Substitutions in a minibinder against HPV34 E6

The target is protein E6 of human papillomavirus type 34.

Target sequence: MFFPNPEERPYKLPALCEEVNISIHEIELDCVYCERQLYRCEVYDFIFRDLCVVYRKGKPLGVCQPCLLFYSKVRQYRRYNQSVYGRTLENLTNKQLCNILIRCGKCQKPLCPLEKQRHVDENKRFHQIADQWTGRCTQCWRPSATVV

Starting binder sequence: NSEVERQKSIIEELKNADFNDLSELRRLIRRFRDFVLAVKDSPEIEKLLYIAFEIAEKMMKRLQ

All structures and substitution effects here are inferred from computer predictions rather than measured.

1. With S9E/P43D/M59F, is the binder expected to become less sticky toward the target? Prediction: No, about equally sticky. Binder positions 9 and 43 make no lasting contact before or after, and the new Phe59 ring only grazes the target's Tyr33 and Tyr71, apparently too lightly to matter. The starting design remains the current lead.

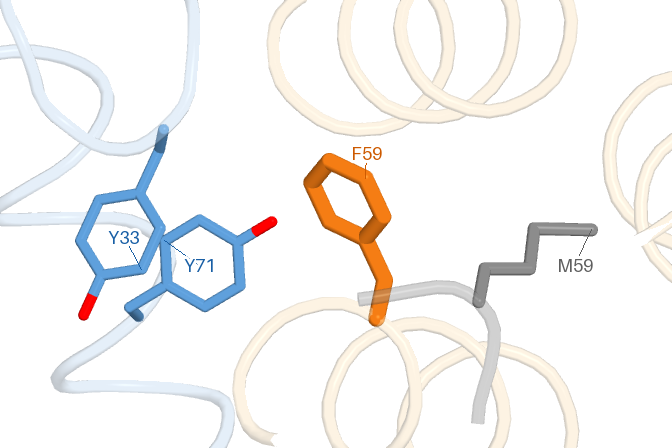
M59F is shown near target Tyr33 and Tyr71, with the old side chain gray, the new one orange and target residues blue. Each close-up shows one of several predicted models, with close polar atoms joined by dashes; only those that persist from model to model count as bonds in the text.

2. If F32L/E46K/L49M goes into the binder, is the modelled complex more or less stable? Prediction: Slightly more stable. In helix 2, Leu32 rests on target Phe70 as phenylalanine does. In helix 3, Met49 keeps the contact with target Tyr77, while Lys46 touches that ring less than glutamate does. No single substitution can take the credit, and all three enter the current lead.

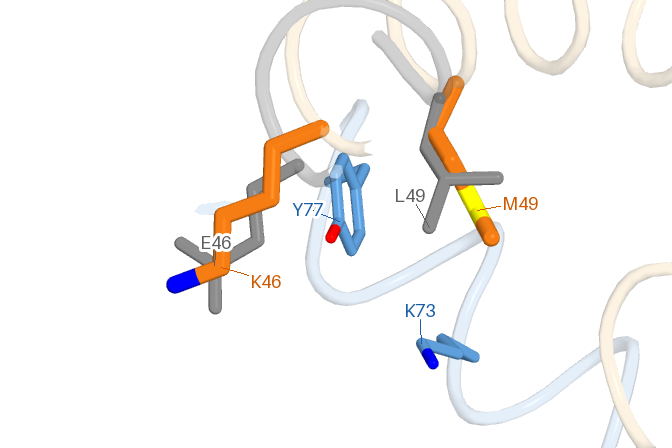
L49M and E46K are shown with target Lys73 and Tyr77.

3. Is the D41E design predicted to bind more strongly? Prediction: Yes, it appears to. In the binder's loop, Asp41 forms a salt bridge with target Lys73. Glu41 keeps it and adds a hydrogen bond to target Tyr77, probably because an extra methylene lets the same charge reach farther. This becomes the current lead.

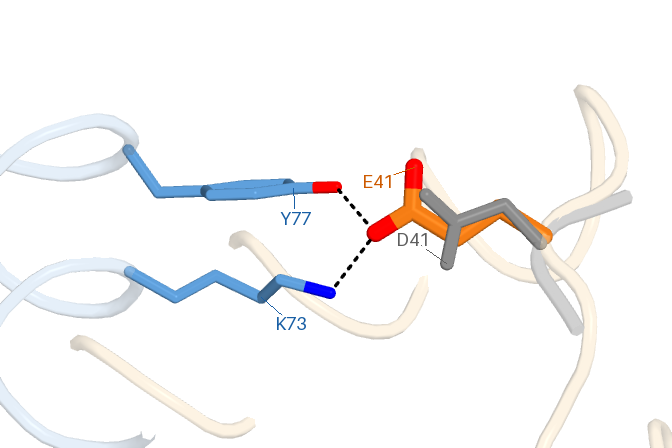
D41E is shown with target Lys73 and Tyr77.

4. Would R26K/E41W/K46V be worth keeping for predicted binding? Prediction: No, binding declines sharply. In the current lead, Arg26 and Glu41 form salt bridges with target Glu35 and Lys73, respectively, and Lys46 lies against target Tyr77. The new design cannot be placed reliably. Tryptophan cannot replace the charge at 41, a plausible cause, but the three effects are not separated. The design is dropped.

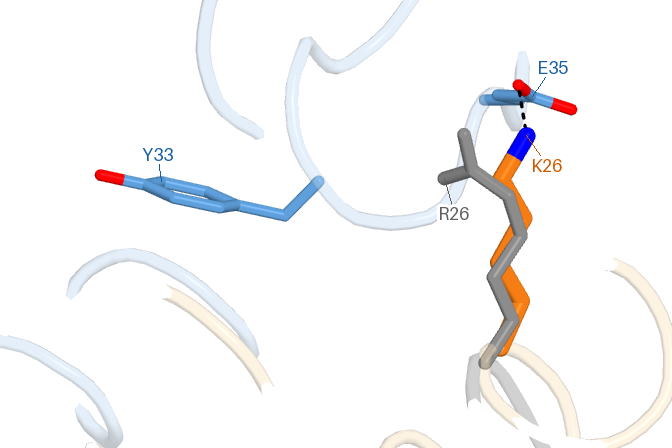
R26K is shown with target Tyr33 and Glu35.

5. How does V36L/F53Q change computed binding? Prediction: It erodes binding severely. In helix 3, Phe53 sits among the target's Phe70, Lys73, Val74, Tyr77 and Arg78, and binder Val36 also touches the first two. Afterward, no dependable arrangement emerges. Polar glutamine likely suits this patch of rings and hydrocarbon chains poorly, though the larger Leu36 may contribute. Neither is kept.

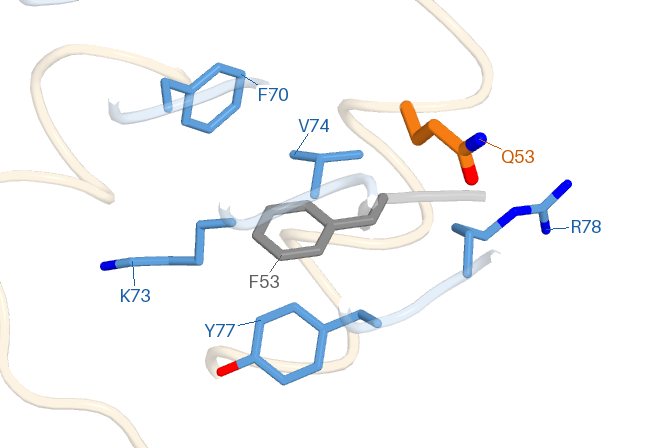
F53Q is shown with target Phe70, Lys73, Val74, Tyr77 and Arg78.

6. With F53E alone, is the binder expected to become less sticky? Prediction: Yes, far less sticky. The ring spanning the target's helix gives way to a carboxylate, and the binder's position becomes uncertain. Target Lys73 and Arg78 offer opposite charges, yet this spot seems to need nonpolar bulk. Phe53 stays.

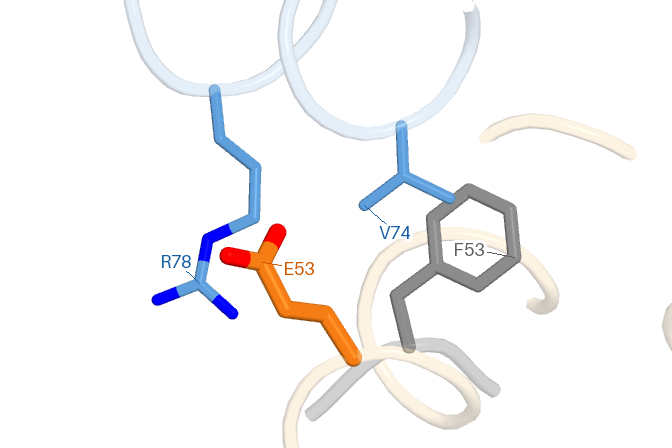
F53E is shown with target Val74 and Arg78, the old binder overlaid on the new pose.

7. With L37G, is the modelled complex more or less stable? Prediction: Much less stable. Leu37, in helix 2, leans on target Pro66, whereas the glycine design finds no convincing fit. Glycine removes the side chain and tends to loosen helices, and either effect could explain the loss. The current lead stands.

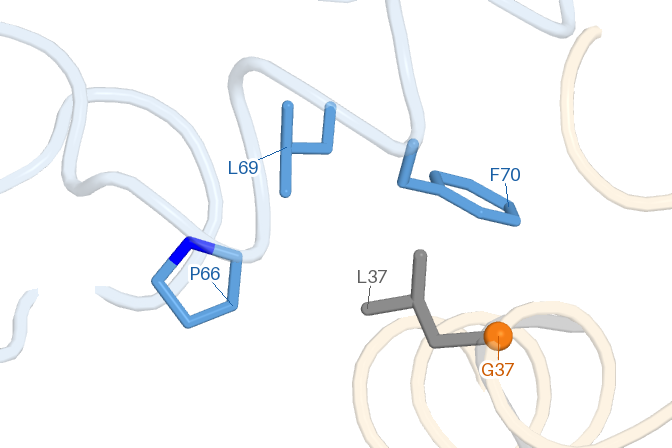
L37G is shown with target Pro66, Leu69 and Phe70.

8. Is R31K/S42T predicted to strengthen binding? Prediction: Yes, binding appears stronger. Neither position 31 in helix 2 nor 42 in the loop steadily touches the target, before or after, and binder Lys46 eases away from target Tyr77. The contacts do not explain the gain. Both conservative substitutions join the current lead.

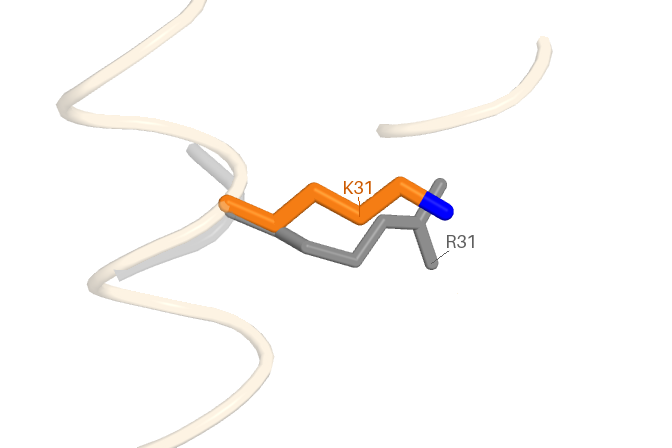
R31K is shown, with no target residue near enough to draw.

9. Would I29W/M49I/E54Y be worth adopting for predicted binding? Prediction: Not especially; binding barely changes. Where Ile29 only brushes target Phe70, the broad Trp29 covers target Tyr33, Cys67, Phe70 and Tyr71, and Ile49 also widens its contacts. However, the binder shifts: position 54 leaves target Arg78, and Phe53 loses target Phe70, Lys73 and Tyr77. Gains and losses may cancel, and the current lead is unchanged.

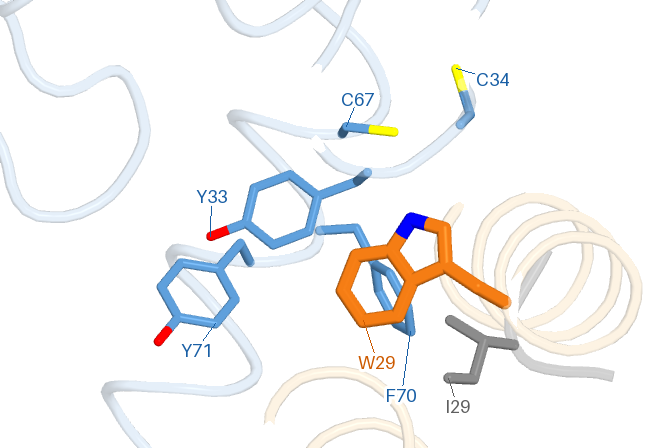
I29W is shown with target Tyr33, Cys34, Cys67, Phe70 and Tyr71.

10. What does R33Y do to computed binding? Prediction: It weakens binding greatly. The binder's Arg33, in helix 2, lies across target Pro66, Cys67 and Phe70; with tyrosine there, the complex has no trustworthy structure. A long, flexible chain may follow this surface in a way a rigid ring cannot. Arg33 is retained.

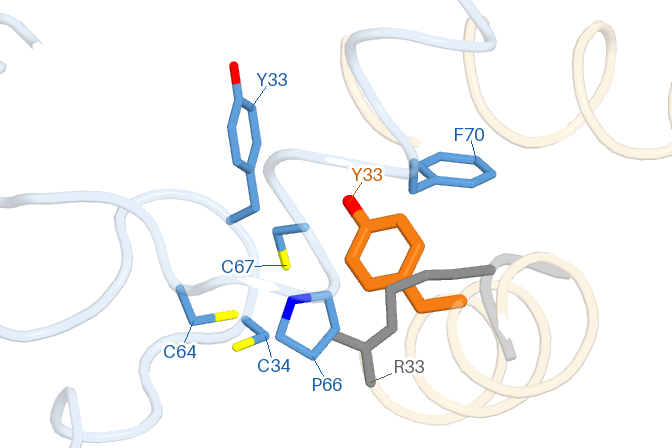
The binder's R33Y is shown with target Tyr33, Cys34, Cys64, Pro66, Cys67 and Phe70.

11. With R33W, is the binder expected to become less sticky? Prediction: Yes, less sticky. Trp33 meets target Leu69 and Phe70 but gives up Pro66 and Cys67. Binder Val36 also loses target Phe70, and Leu37 loses target Pro66, suggesting that the bulky ring disturbs its neighbours' fit. It is not carried forward.

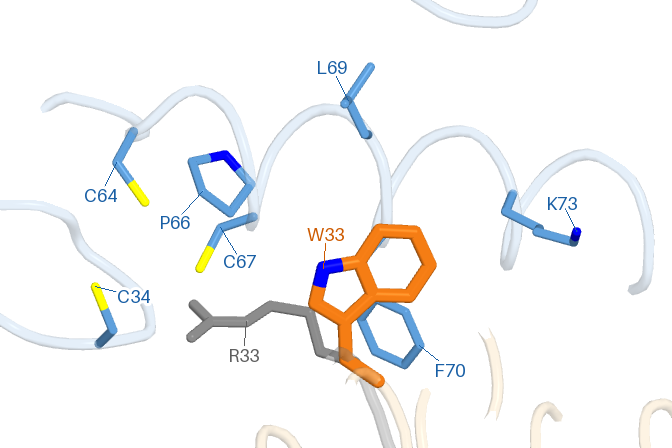
R33W is shown with target Cys34, Cys64, Pro66, Cys67, Leu69, Phe70 and Lys73.

12. If R33W/L37F/K46V goes in, is the modelled complex more or less stable? Prediction: Far less stable. Binder Arg33 and Leu37 share target Pro66, so two large rings there may crowd each other, though the new placement is too uncertain to show it. Lys46 has only a glancing contact with target Tyr77 to lose. The current lead holds.

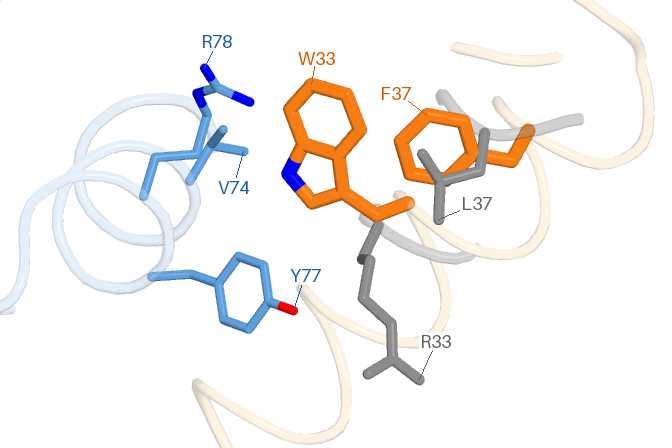
R33W and L37F are shown with target Val74, Tyr77 and Arg78, the old binder overlaid on the new pose.

13. Is the design with K46V alone predicted to bind more strongly? Prediction: No, it appears comparable. Val46 settles against target Tyr77, which lysine only skims, without evident benefit. This suggests that the other substitutions drive the losses in designs 4 and 12. Lys46 stays.

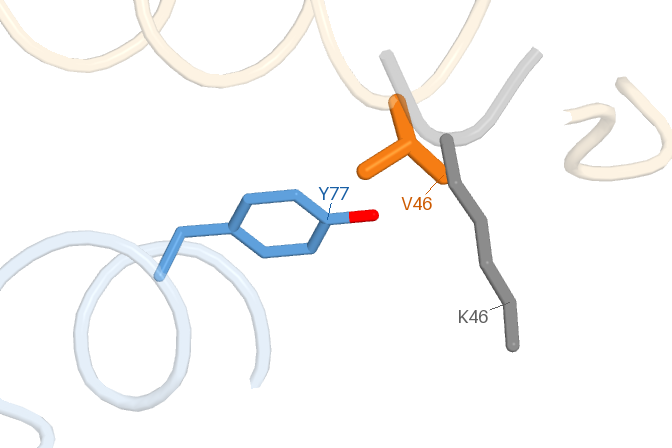
K46V is shown with target Tyr77.

14. Would Y50K be worth keeping for predicted binding? Prediction: No, binding declines steeply. Both side chains reach target Tyr77 from helix 3, so the contacts alone do not explain it. Lysine may be a poorer partner for that ring, or its charge may be unwelcome near target Arg78. Tyr50 remains.

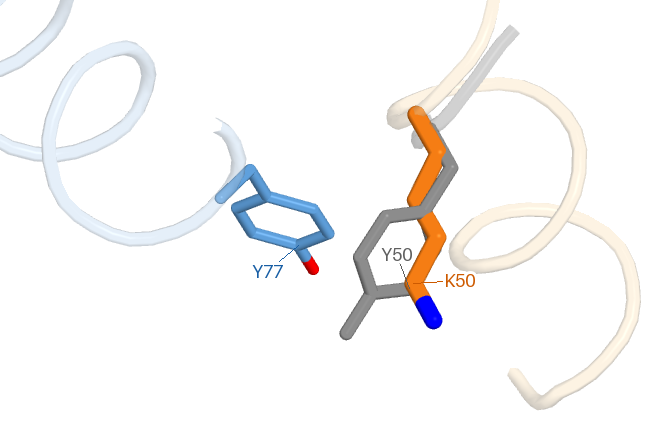
Y50K is shown with target Tyr77.

15. How does R33M/V36W change computed binding? Prediction: It leaves binding about as is. Met33 preserves arginine's contacts with target Pro66, Cys67 and Phe70, hinting that shape matters more than charge here. Trp36 keeps target Phe70 and reaches Lys73, but that lysine loses its salt bridge to binder Glu41 and its contact with Phe53. The apparent trade is not adopted.

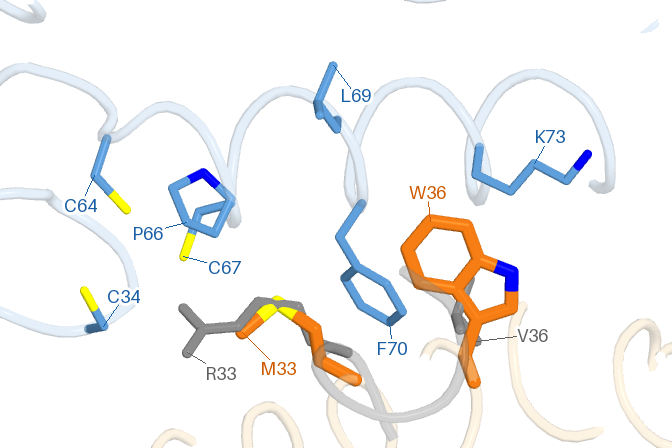
R33M and V36W are shown with target Cys34, Cys64, Pro66, Cys67, Leu69, Phe70 and Lys73.

16. With R30W/R33Y, is the binder expected to become less sticky? Prediction: Yes, much less sticky. Binder Arg30 scarcely reaches target Cys34, while Arg33 covers target Pro66, Cys67 and Phe70. With both replaced, no reliable fit appears. R33Y alone does similar damage, so Trp30 evidently offers no rescue. Both are set aside.

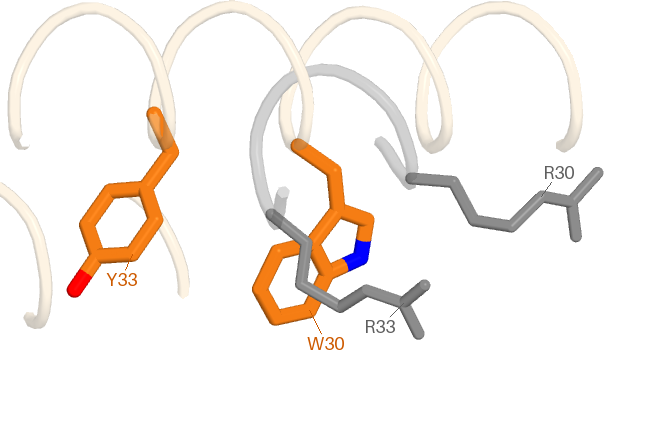
R33Y and R30W are shown with the old binder overlaid on the new pose and no target residue near enough to draw.

17. If E3D goes in, is the modelled complex more or less stable? Prediction: More stable. Position 3 lies early in helix 1, and neither glutamate nor the shorter aspartate holds a contact with the target, so the interface offers no explanation. This becomes the current lead.

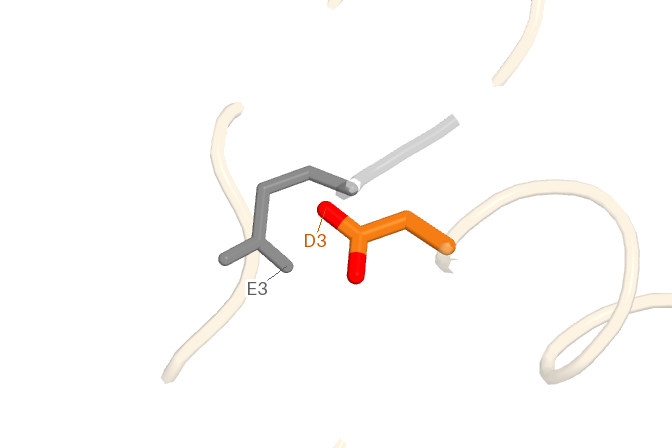
E3D is shown, with no target residue near enough to draw.

18. Is M49L/Y50K predicted to strengthen binding? Prediction: No, binding appears weaker. Both positions still touch target Tyr77, while binder Arg26 loses its hydrogen bonds to the backbone of target Val32 and Tyr33. Design 14 makes Lys50 the likelier cause, although this pair does not isolate it. Neither is kept.

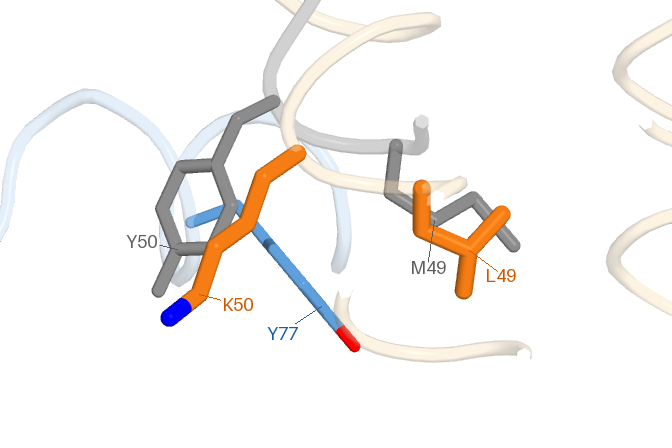
M49L and Y50K are shown with target Tyr77.

The best overall is design 17, which carries E3D/R31K/F32L/D41E/S42T/E46K/L49M and is predicted to bind far better than the start.

Final sequence: NSDVERQKSIIEELKNADFNDLSELRRLIRKLRDFVLAVKETPEIKKLMYIAFEIAEKMMKRLQ

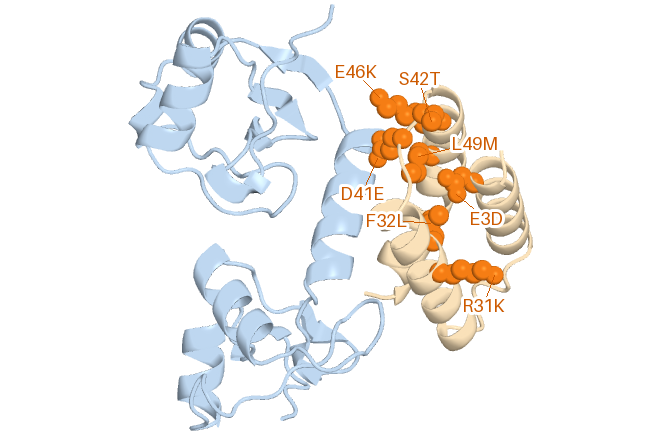
The final complex is shown with the target pale blue, the binder pale orange and side chains that differ from the start as orange spheres.

What does this target want? The predictions favor nonpolar cover along its helical surface from Pro66 to Arg78. On the binder, that means aromatic Phe53 at the centre, Tyr50 and Met49 against target Tyr77, Leu37 against target Pro66 and Leu69, and hydrophobic side chains at 29, 32, 36 and 60 around target Phe70. Binder position 33 suits a flexible, unbranched chain: arginine or possibly methionine.

Around this core, the favored design pairs charges: binder Arg26 with target Glu35, Glu57 with target Arg78 and Arg79, and Glu41, preferred over aspartate, with target Lys73. Binder position 46 accepts either lysine or valine. The predictions favor avoiding rings at 33, glycine at 37, lysine at 50 and polar replacements at 53, and they show no net reward for added bulk that displaces existing contacts.